# Shaping a minibinder for a bacterial Aha1-like domain

The surface covered by this binder has three parts: a pair of strands joined by a turn, a loop rich in nonpolar residues, and a helical stretch bearing several charged side chains. It belongs to a bacterial Activator of Hsp90 ATPase homologue 1/2-like C-terminal domain-containing protein. The binder is a helical miniprotein of 77 residues.

Target sequence: MNATNTTTANREIRTTRSFDAPRDLVFRMWTEPEHIVHWWGPRGFTNTFETMDIRPGGVCKFVMHGPDGTDYPNLIVFLEVIRPEKLVYKHGSDKEDHPGDFHVTVLFMEQNGKTTLDMTMLFKTAEQRNETVEKYGAVEGLNQTMDRLVEYLAKQKKG

Starting binder: MKLSKKQKEKLIRRLEAMAENPAAYGWFYPGDFMGQNFGDVDERIAELFDYAQRKFRKLSKEERLEVLEEFKKLVLQ

Modelled complex:
């Protein structure tokens, strides 16, 4: 399916990454708090989880701790959890109806023991998407997050 | 605008972190929390961070450190 034919294409950030790990393991990295805390966020960020309920309608509350000491409360509401191939969730702050909230679809596809992850982030408006990408460089931060996942997965495979 | 010593120190820490790794501040919630630890978001603080982020993203680390010192001077005045 061609993403340029959707009515939402101008509100999206799409990324694809490959991981040298089986799909079940990569999926666990996204759904188990003991793993998520080690890789989630750009470099220099740490995480403290309060609640983690990985099911449709389940809520995850956590705080991202920035390298400058700023705390960013986060709320994720899962919409779909199809183990081990698909996650759909709404990502936001602990404040309801925040304009920066976005929906994420993550697809996990395995071939030859390796996983391709296809991630779509859908913003409320094209303006919000463009501001996040162009003013603040969200794609670069996302790439750092994915690099951290690569590094963490390498450690898990050695175990 | 007038900033307390504590507020100036927080701005400096944020600018230092942005200069060290601009990509870290382009992720999730970039505009929502530019002034979260400053109480009300002042439009001028937001403008400073917007400008700093745009500038740091285009510079080498060495260049960012030089520019950081100019931003710190503006904050400390």

All structures and outcomes here are computed, so each change in binding is a prediction rather than a measurement. Each step is compared with the parent, the best design up to that point. Mutations are always in the binder, and target residues are identified as such.

## The first two helices and the following loop

Step 1 is R14G+G26P. In helix 1, R14 forms a salt bridge with target D68 and a hydrogen bond with target Y72, while G26 in helix 2 grazes target Y136 to A138. The pair is predicted to be damaging. No reliable pose emerges, so contacts cannot explain the result, although a rigid proline may distort helix 2.

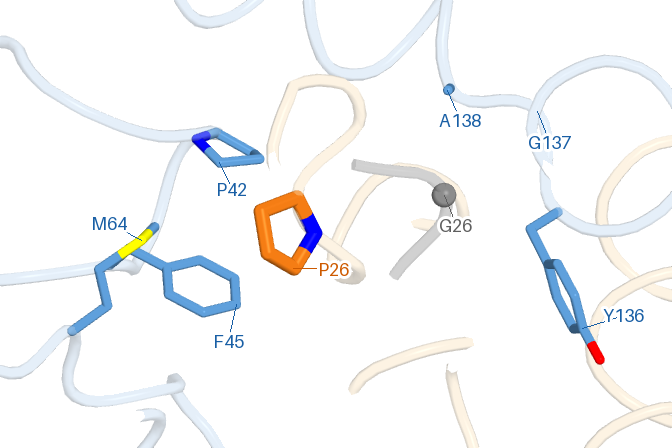
G26P overlaid on the parent's pose near target Y136, G137 and A138, with the old residue gray, the new one orange and the target blue. Throughout, dashed lines are the polar contacts of just the one model drawn; a bond that most other predictions lack is treated as absent in the text.

Step 2, R14L+G26S, replaces the same two residues and is predicted to be advantageous. L14 rests against target D68 without a salt bridge, S26 meets target Y136 and G137, and binder W27 trades target M121 and L142 for W40 and G41. Serine may fill a little space that glycine leaves empty, though either mutation could be responsible. Both are carried forward.

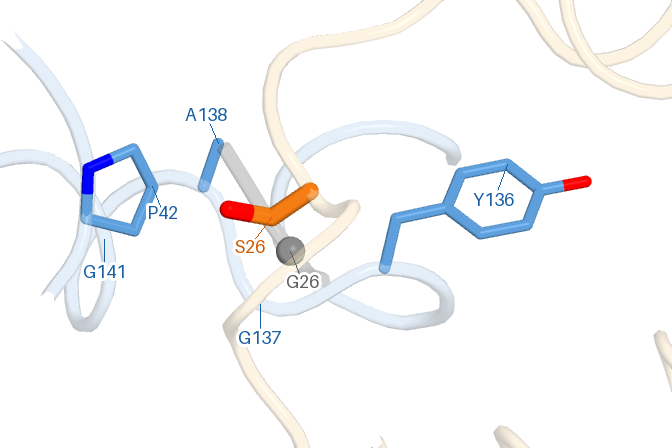
G26S beside target Y136, G137, A138 and G141.

Step 3 is A24G+W27K+F28H. A24 lightly brushes target P42 and F45, W27 lies against target W40, G41, P42, G141 and T145, and F28 contacts target F45, M64 and Y72. The combination is predicted to be strongly deleterious. The binder cannot be placed with confidence, plausibly because lysine brings a charge to a largely nonpolar site.

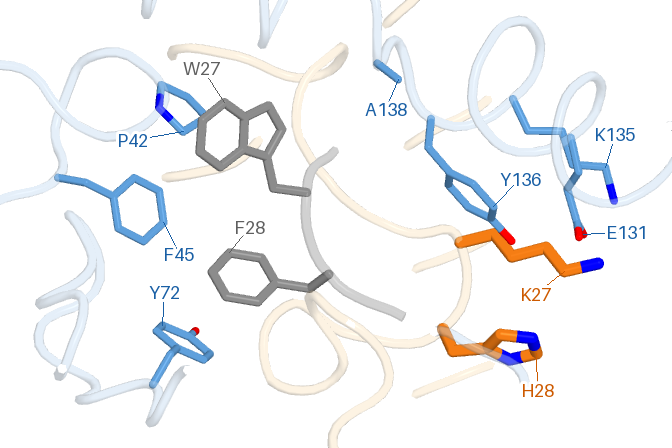
W27K+F28H overlaid on the parent's pose near target P42, F45, Y72 and Y136.

Step 4, A24G+D32Y+R57Q, again trims the lightly engaged A24. D32 hydrogen-bonds to target H98, while R57 pairs with target E140 and bonds to the backbone of target E134 and K135. The set is predicted to be neutral, and the parent stays. Y32 lies against target S93, K95 and H98, and Q57 bonds to the backbone of target Y136, so gains may offset losses.

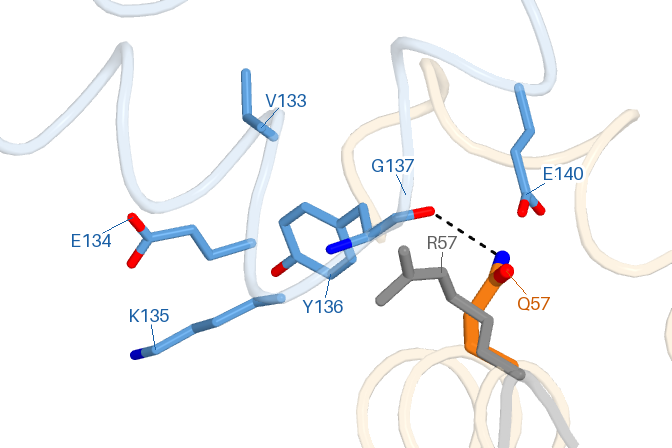
R57Q beside target E134, K135, Y136 and E140.

In step 5, Y29H+P30W, the original tyrosine touches target H98 to G100 and the proline touches target Y136. The changes are predicted to be tolerated, without a gain, and are not kept. Both new residues retain the old partners, suggesting some latitude in side-chain size here.

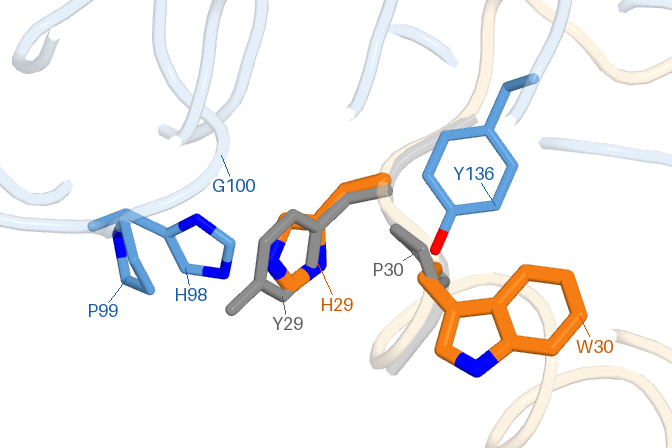
Y29H+P30W with target H98, P99, G100 and Y136.

Step 6, S26G+W27K, removes the serine beside target Y136 and G137 and the tryptophan between target W40 and G141. This is predicted to be deleterious. The binder shifts, G26 only grazes target Y136, and K27 forms a salt bridge with target E131. An ion pair apparently does not replace the packing of the indole ring.

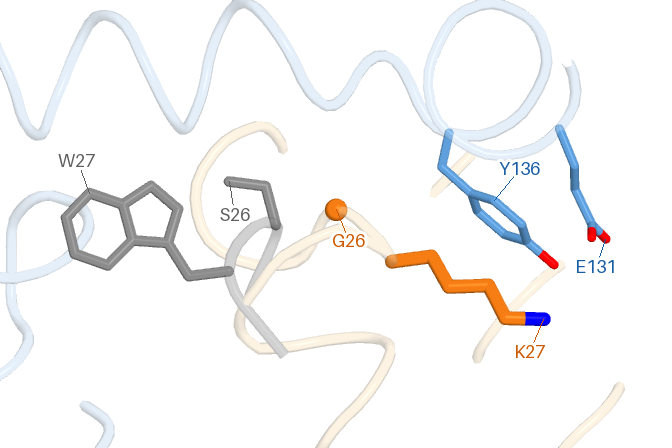
S26G+W27K near target E131 and Y136, with the parent overlaid on the variant's pose.

Step 7, S26L+N37T, alters the same serine and an asparagine that hydrogen-bonds to target T70 and Y72. The predicted effect is damaging. L26 keeps only target Y136, T37 bonds only to target Y72, and binder W27 loses target W40 and G41. Leucine may crowd its site, or threonine may be too short to make both bonds.

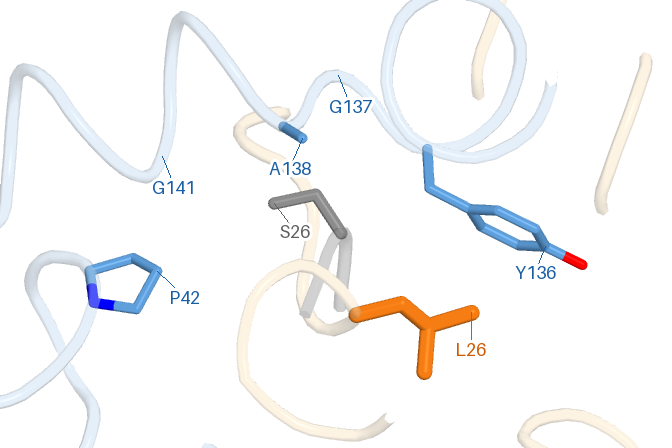
S26L among target P42, Y136, G137 and G141.

Step 8 combines A24G+W27K+D32Y, affecting contacts around target P42, G141 and H98. It is predicted to be severely damaging, and no dependable pose is found. Because A24G and D32Y are tolerated alongside R57Q in step 4, W27K is the likeliest cause.

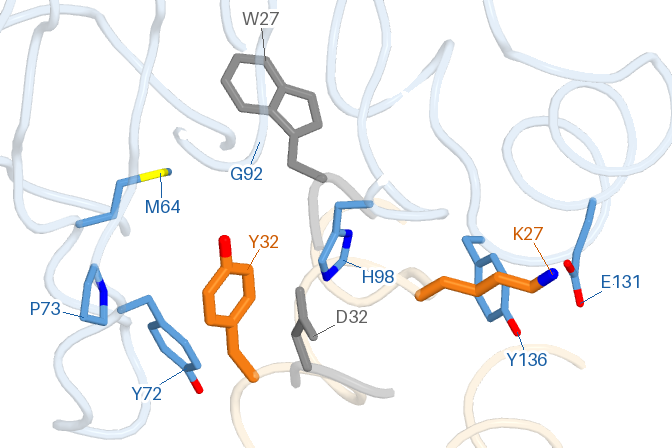
W27K+D32Y overlaid on the parent's pose near target M64, Y72, H98 and Y136.

## From the target's turn to its helical edge

Step 9 is R13E+Y25R+D50Y. R13 and Y25 both hydrogen-bond to target D68, Y25 also lies against target F45 and Y72, and D50 grazes target Y136. These mutations are predicted to be strongly deleterious. There is no trustworthy pose to inspect, but glutamate may repel target D68, and arginine may fit poorly between the aromatic rings.

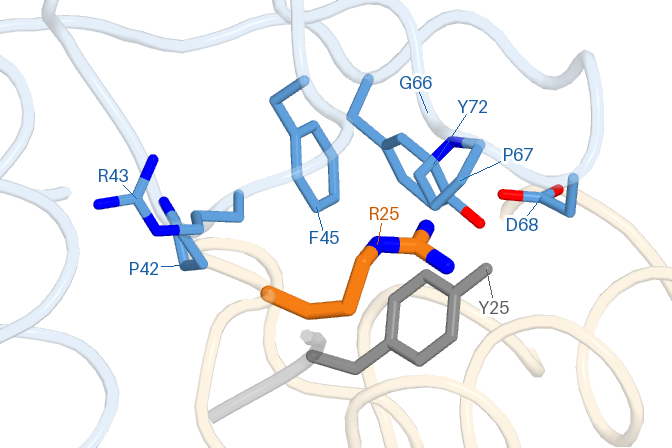
Y25R overlaid on the parent's pose near target F45, P67, D68 and Y72.

Step 10, A24G+F28H+P30V, changes the alanine near target P42, the phenylalanine on target F45, M64 and Y72, and the proline on target Y136. It is predicted to be beneficial, and all three mutations enter the parent. Neither H28 nor V30 holds a steady contact, and G24 remains marginal, so their own contacts do not explain the gain. The effect may be indirect: binder Y25 regains a bond to the backbone of target D68, and binder Y29 reaches target Y72.

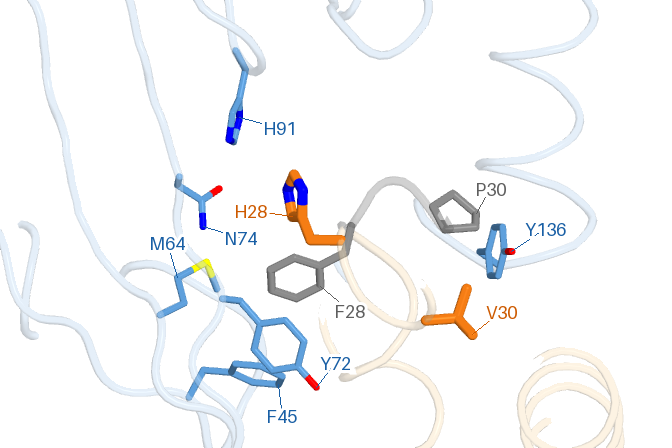
F28H+P30V with target F45, M64, Y72, N74 and Y136.

Step 11 is Y29R+D50E. In the parent, Y29 rests on target Y72 and D50 forms a salt bridge with target K135. The pair is predicted to be strongly advantageous and is carried forward. R29 lies along target Y136 and pairs with target E131, whereas E50 only brushes target Y136. The binder shifts, letting S26 hydrogen-bond to the backbone of target G137 and G141 and seating W27 in a pocket between the target's loop and helix. Arginine, with its long stem and charged tip, probably secures this arrangement, although it is not tested alone.

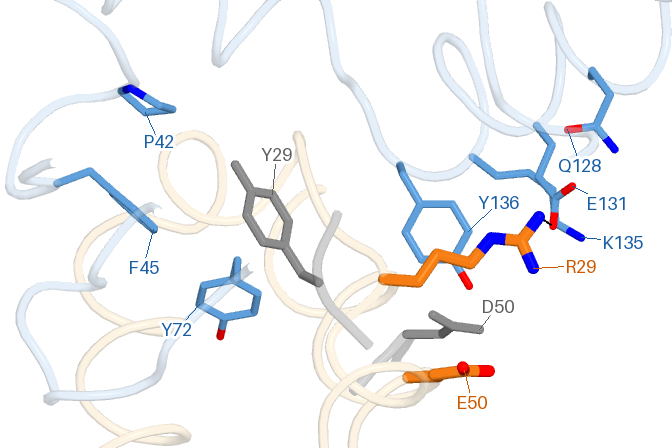
Y29R+D50E with target Y72, E131, K135 and Y136.

## The binder's central loop

Step 12, R29F+N37T, replaces the arginine paired with target E131 and the asparagine now contacting target T70 and the backbone of target D71. The result is predicted to be highly damaging. In an altered pose, F29 moves to target P42, T37 scarcely reaches target T70, and binder W27 loses target W40. Losing the two polar links probably unsettles the interface.

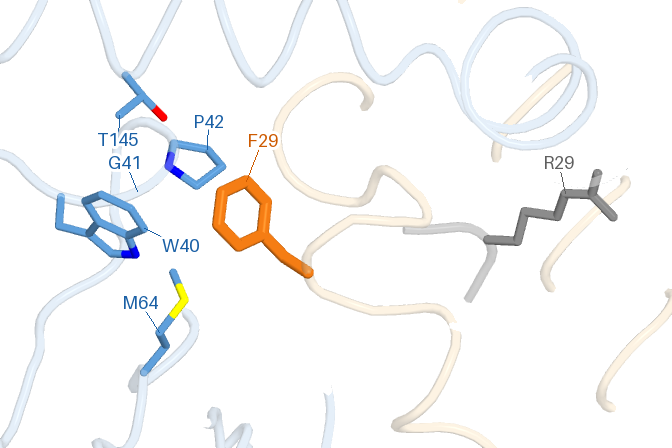
R29F near target W40, G41 and P42, with the parent overlaid on the variant's pose.

Step 13 is S4T+W27K. S4 has no lasting target contact, while W27 is surrounded by target W40, G41, P42, M64, A138, G141, L142 and T145 and bonds to the backbone of target A138. This pair is predicted to be strongly deleterious. The pose changes, and K27 again turns toward target E131 and Y136. Since T4 also makes no steady contact, the lost tryptophan is the probable cause.

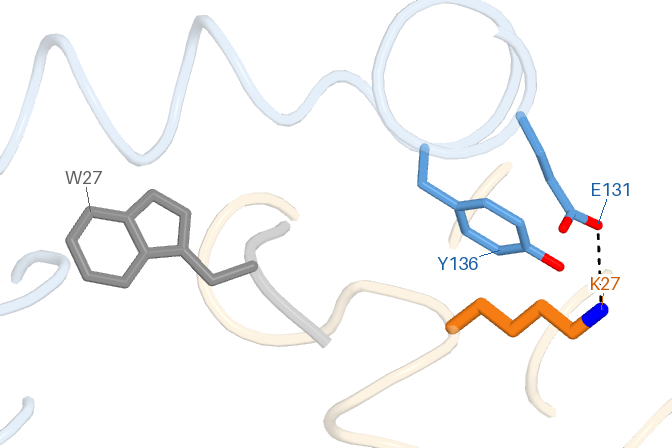
W27K near target E131 and Y136, with the parent overlaid on the variant's pose.

Step 14, W27N+R29N, replaces both the pocket tryptophan and the partner of target E131. It is predicted to be severely damaging. The binder moves, leaving N27 on target Y136 and N29 on target Y72. A short, neutral amide seems unable to fill the pocket or stand in for the salt bridge.

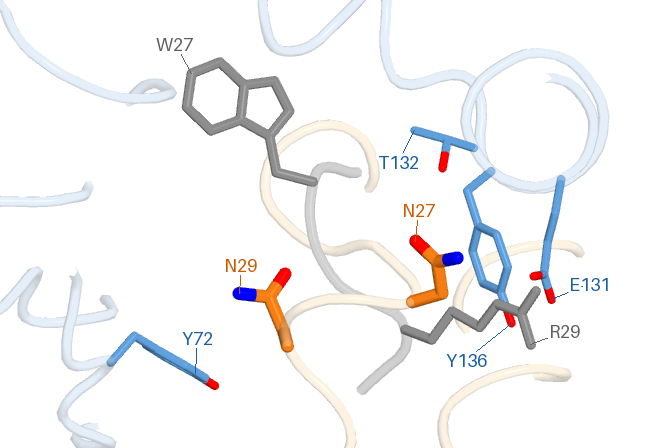
W27N+R29N near target Y72, E131 and Y136, with the parent overlaid on the variant's pose.

Step 15 is R13G+W27F+R54E. R13 grazes target D68, W27 occupies the pocket, and R54 lies against target K135 and bonds to target Y136. The predicted effect is strongly deleterious, and the pose is uncertain. Phenylalanine is smaller than tryptophan and lacks its ring hydrogen-bond donor, but the charge reversal at position 54 or glycine in helix 1 could also contribute.

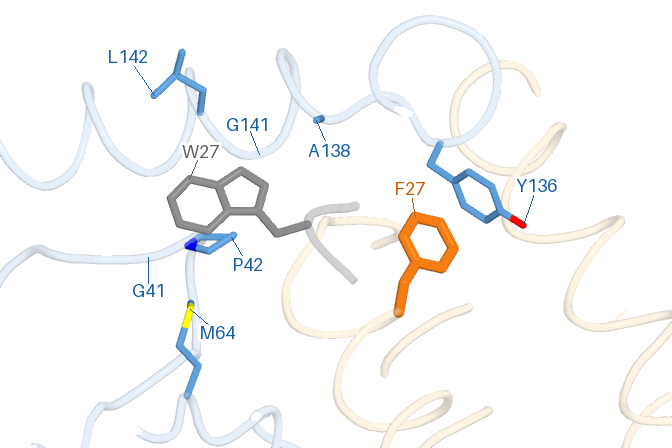
W27F overlaid on the parent's pose near target P42, M64, A138 and L142.

Step 16 is H28L+R29Y+F33M. H28 now touches target M64 and Y72 and bonds to target N74, R29 pairs with target E131, and F33 covers target Y72 and P73. Together the mutations are predicted to be highly damaging. The binder repositions, with L28 on target F102 and M121, Y29 hardly engaged, and M33 on target Y72, P73 and S93. New nonpolar contacts apparently cannot repay the lost hydrogen bond and salt bridge.

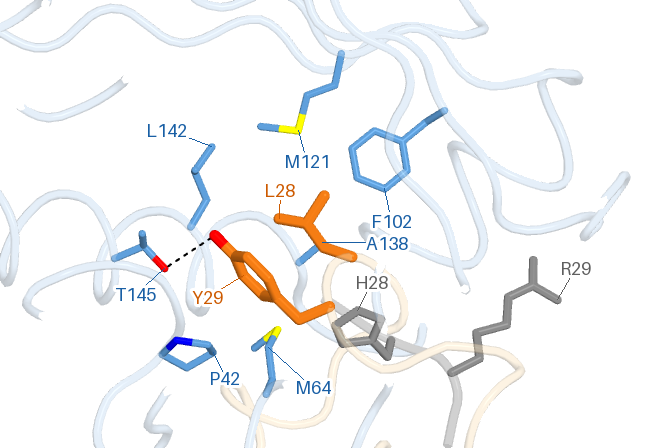
H28L+R29Y near target M64, F102 and M121, with the parent overlaid on the variant's pose.

## The rim of the interface

Step 17, A17I+A23G, changes alanines resting on target D68 and E140, respectively. It is predicted to be strongly deleterious. I17 adds target P67, but G23 hardly reaches target E140, and binder W27 loses its bond to target A138. Extra bulk at position 17 or a more flexible helix 2 may disturb the tryptophan's seating.

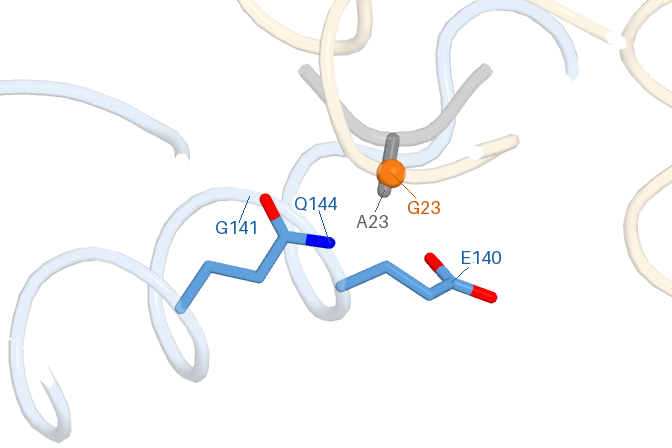
A23G beside target E140, G141 and Q144.

In step 18, A23L+F33M+Q36M, the alanine touches target E140, the phenylalanine target Y72 and P73, and the glutamine target P73. The set is predicted to be severely damaging. No reliable placement is available to explain this, though leucine may be too large for the alanine's site.

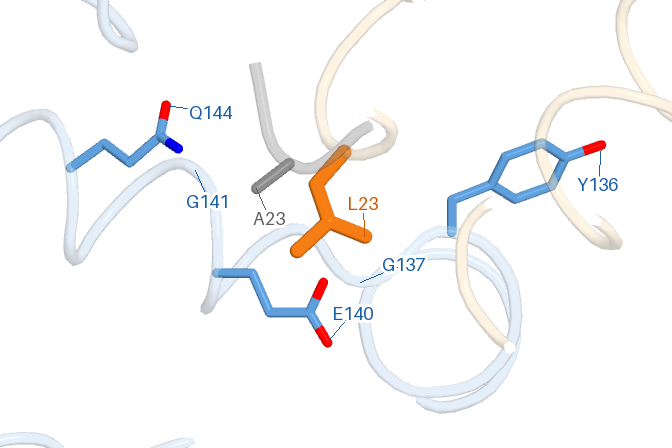
A23L overlaid on the parent's pose near target E140, G141 and Q144.

Step 19 is A23E+Q53R+R57Y. A23 touches target E140, R57 forms a salt bridge with it, and Q53 rests on target Y136. These changes are predicted to be strongly deleterious and leave the pose unresolved. Placing an acid beside target E140 while removing its positive partner is a plausible cause.

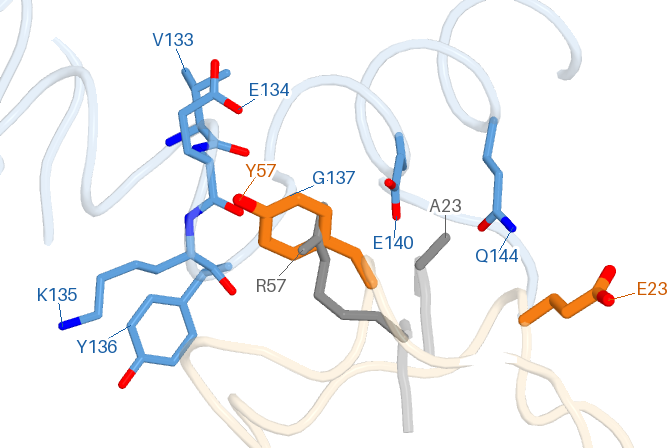
A23E+R57Y overlaid on the parent's pose near target E134, Y136 and E140.

## The whole interface

The best design is the product of step 11. It carries R14L+A24G+G26S+F28H+Y29R+P30V+D50E, has a confidently modelled interface, and is predicted to bind far better than the starting design.

Final binder: MKLSKKQKEKLIRLLEAMAENPAGYSWHRVGDFMGQNFGDVDERIAELFEYAQRKFRKLSKEERLEVLEEFKKLVLQ

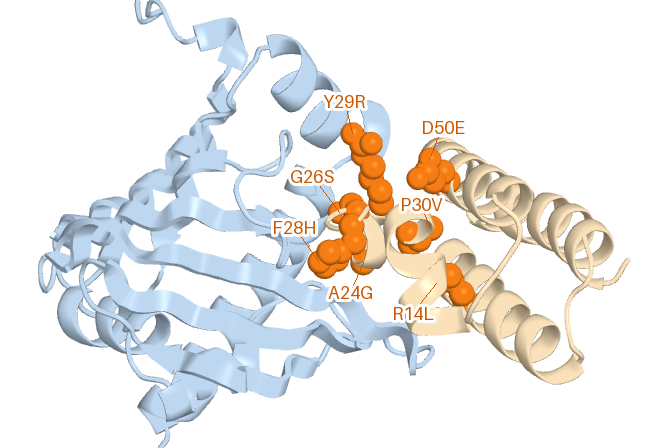
The final complex, with the target pale blue, the binder pale orange and side chains that differ from the start shown as orange spheres.

The predictions favor an interface centered on binder positions 25 to 29. Tryptophan at 27 fills the pocket between target W40 and L142, and arginine at 29 reaches across target Y136 to E131. Beside them, the models favor a small hydrogen-bonding serine at 26, tyrosine at 25 against target F45 and D68, and histidine at 28 near target N74. Binder F33 and N37 cover the strands, while R54 and R57 engage the helical edge. Because the mutations come in groups, these individual roles remain inferences.

The predictions argue against replacing W27 or R29, placing proline or leucine at 26, exchanging the alanine at 23 for a smaller, bulkier or acidic residue, and bringing negative charge close to target D68 or E140.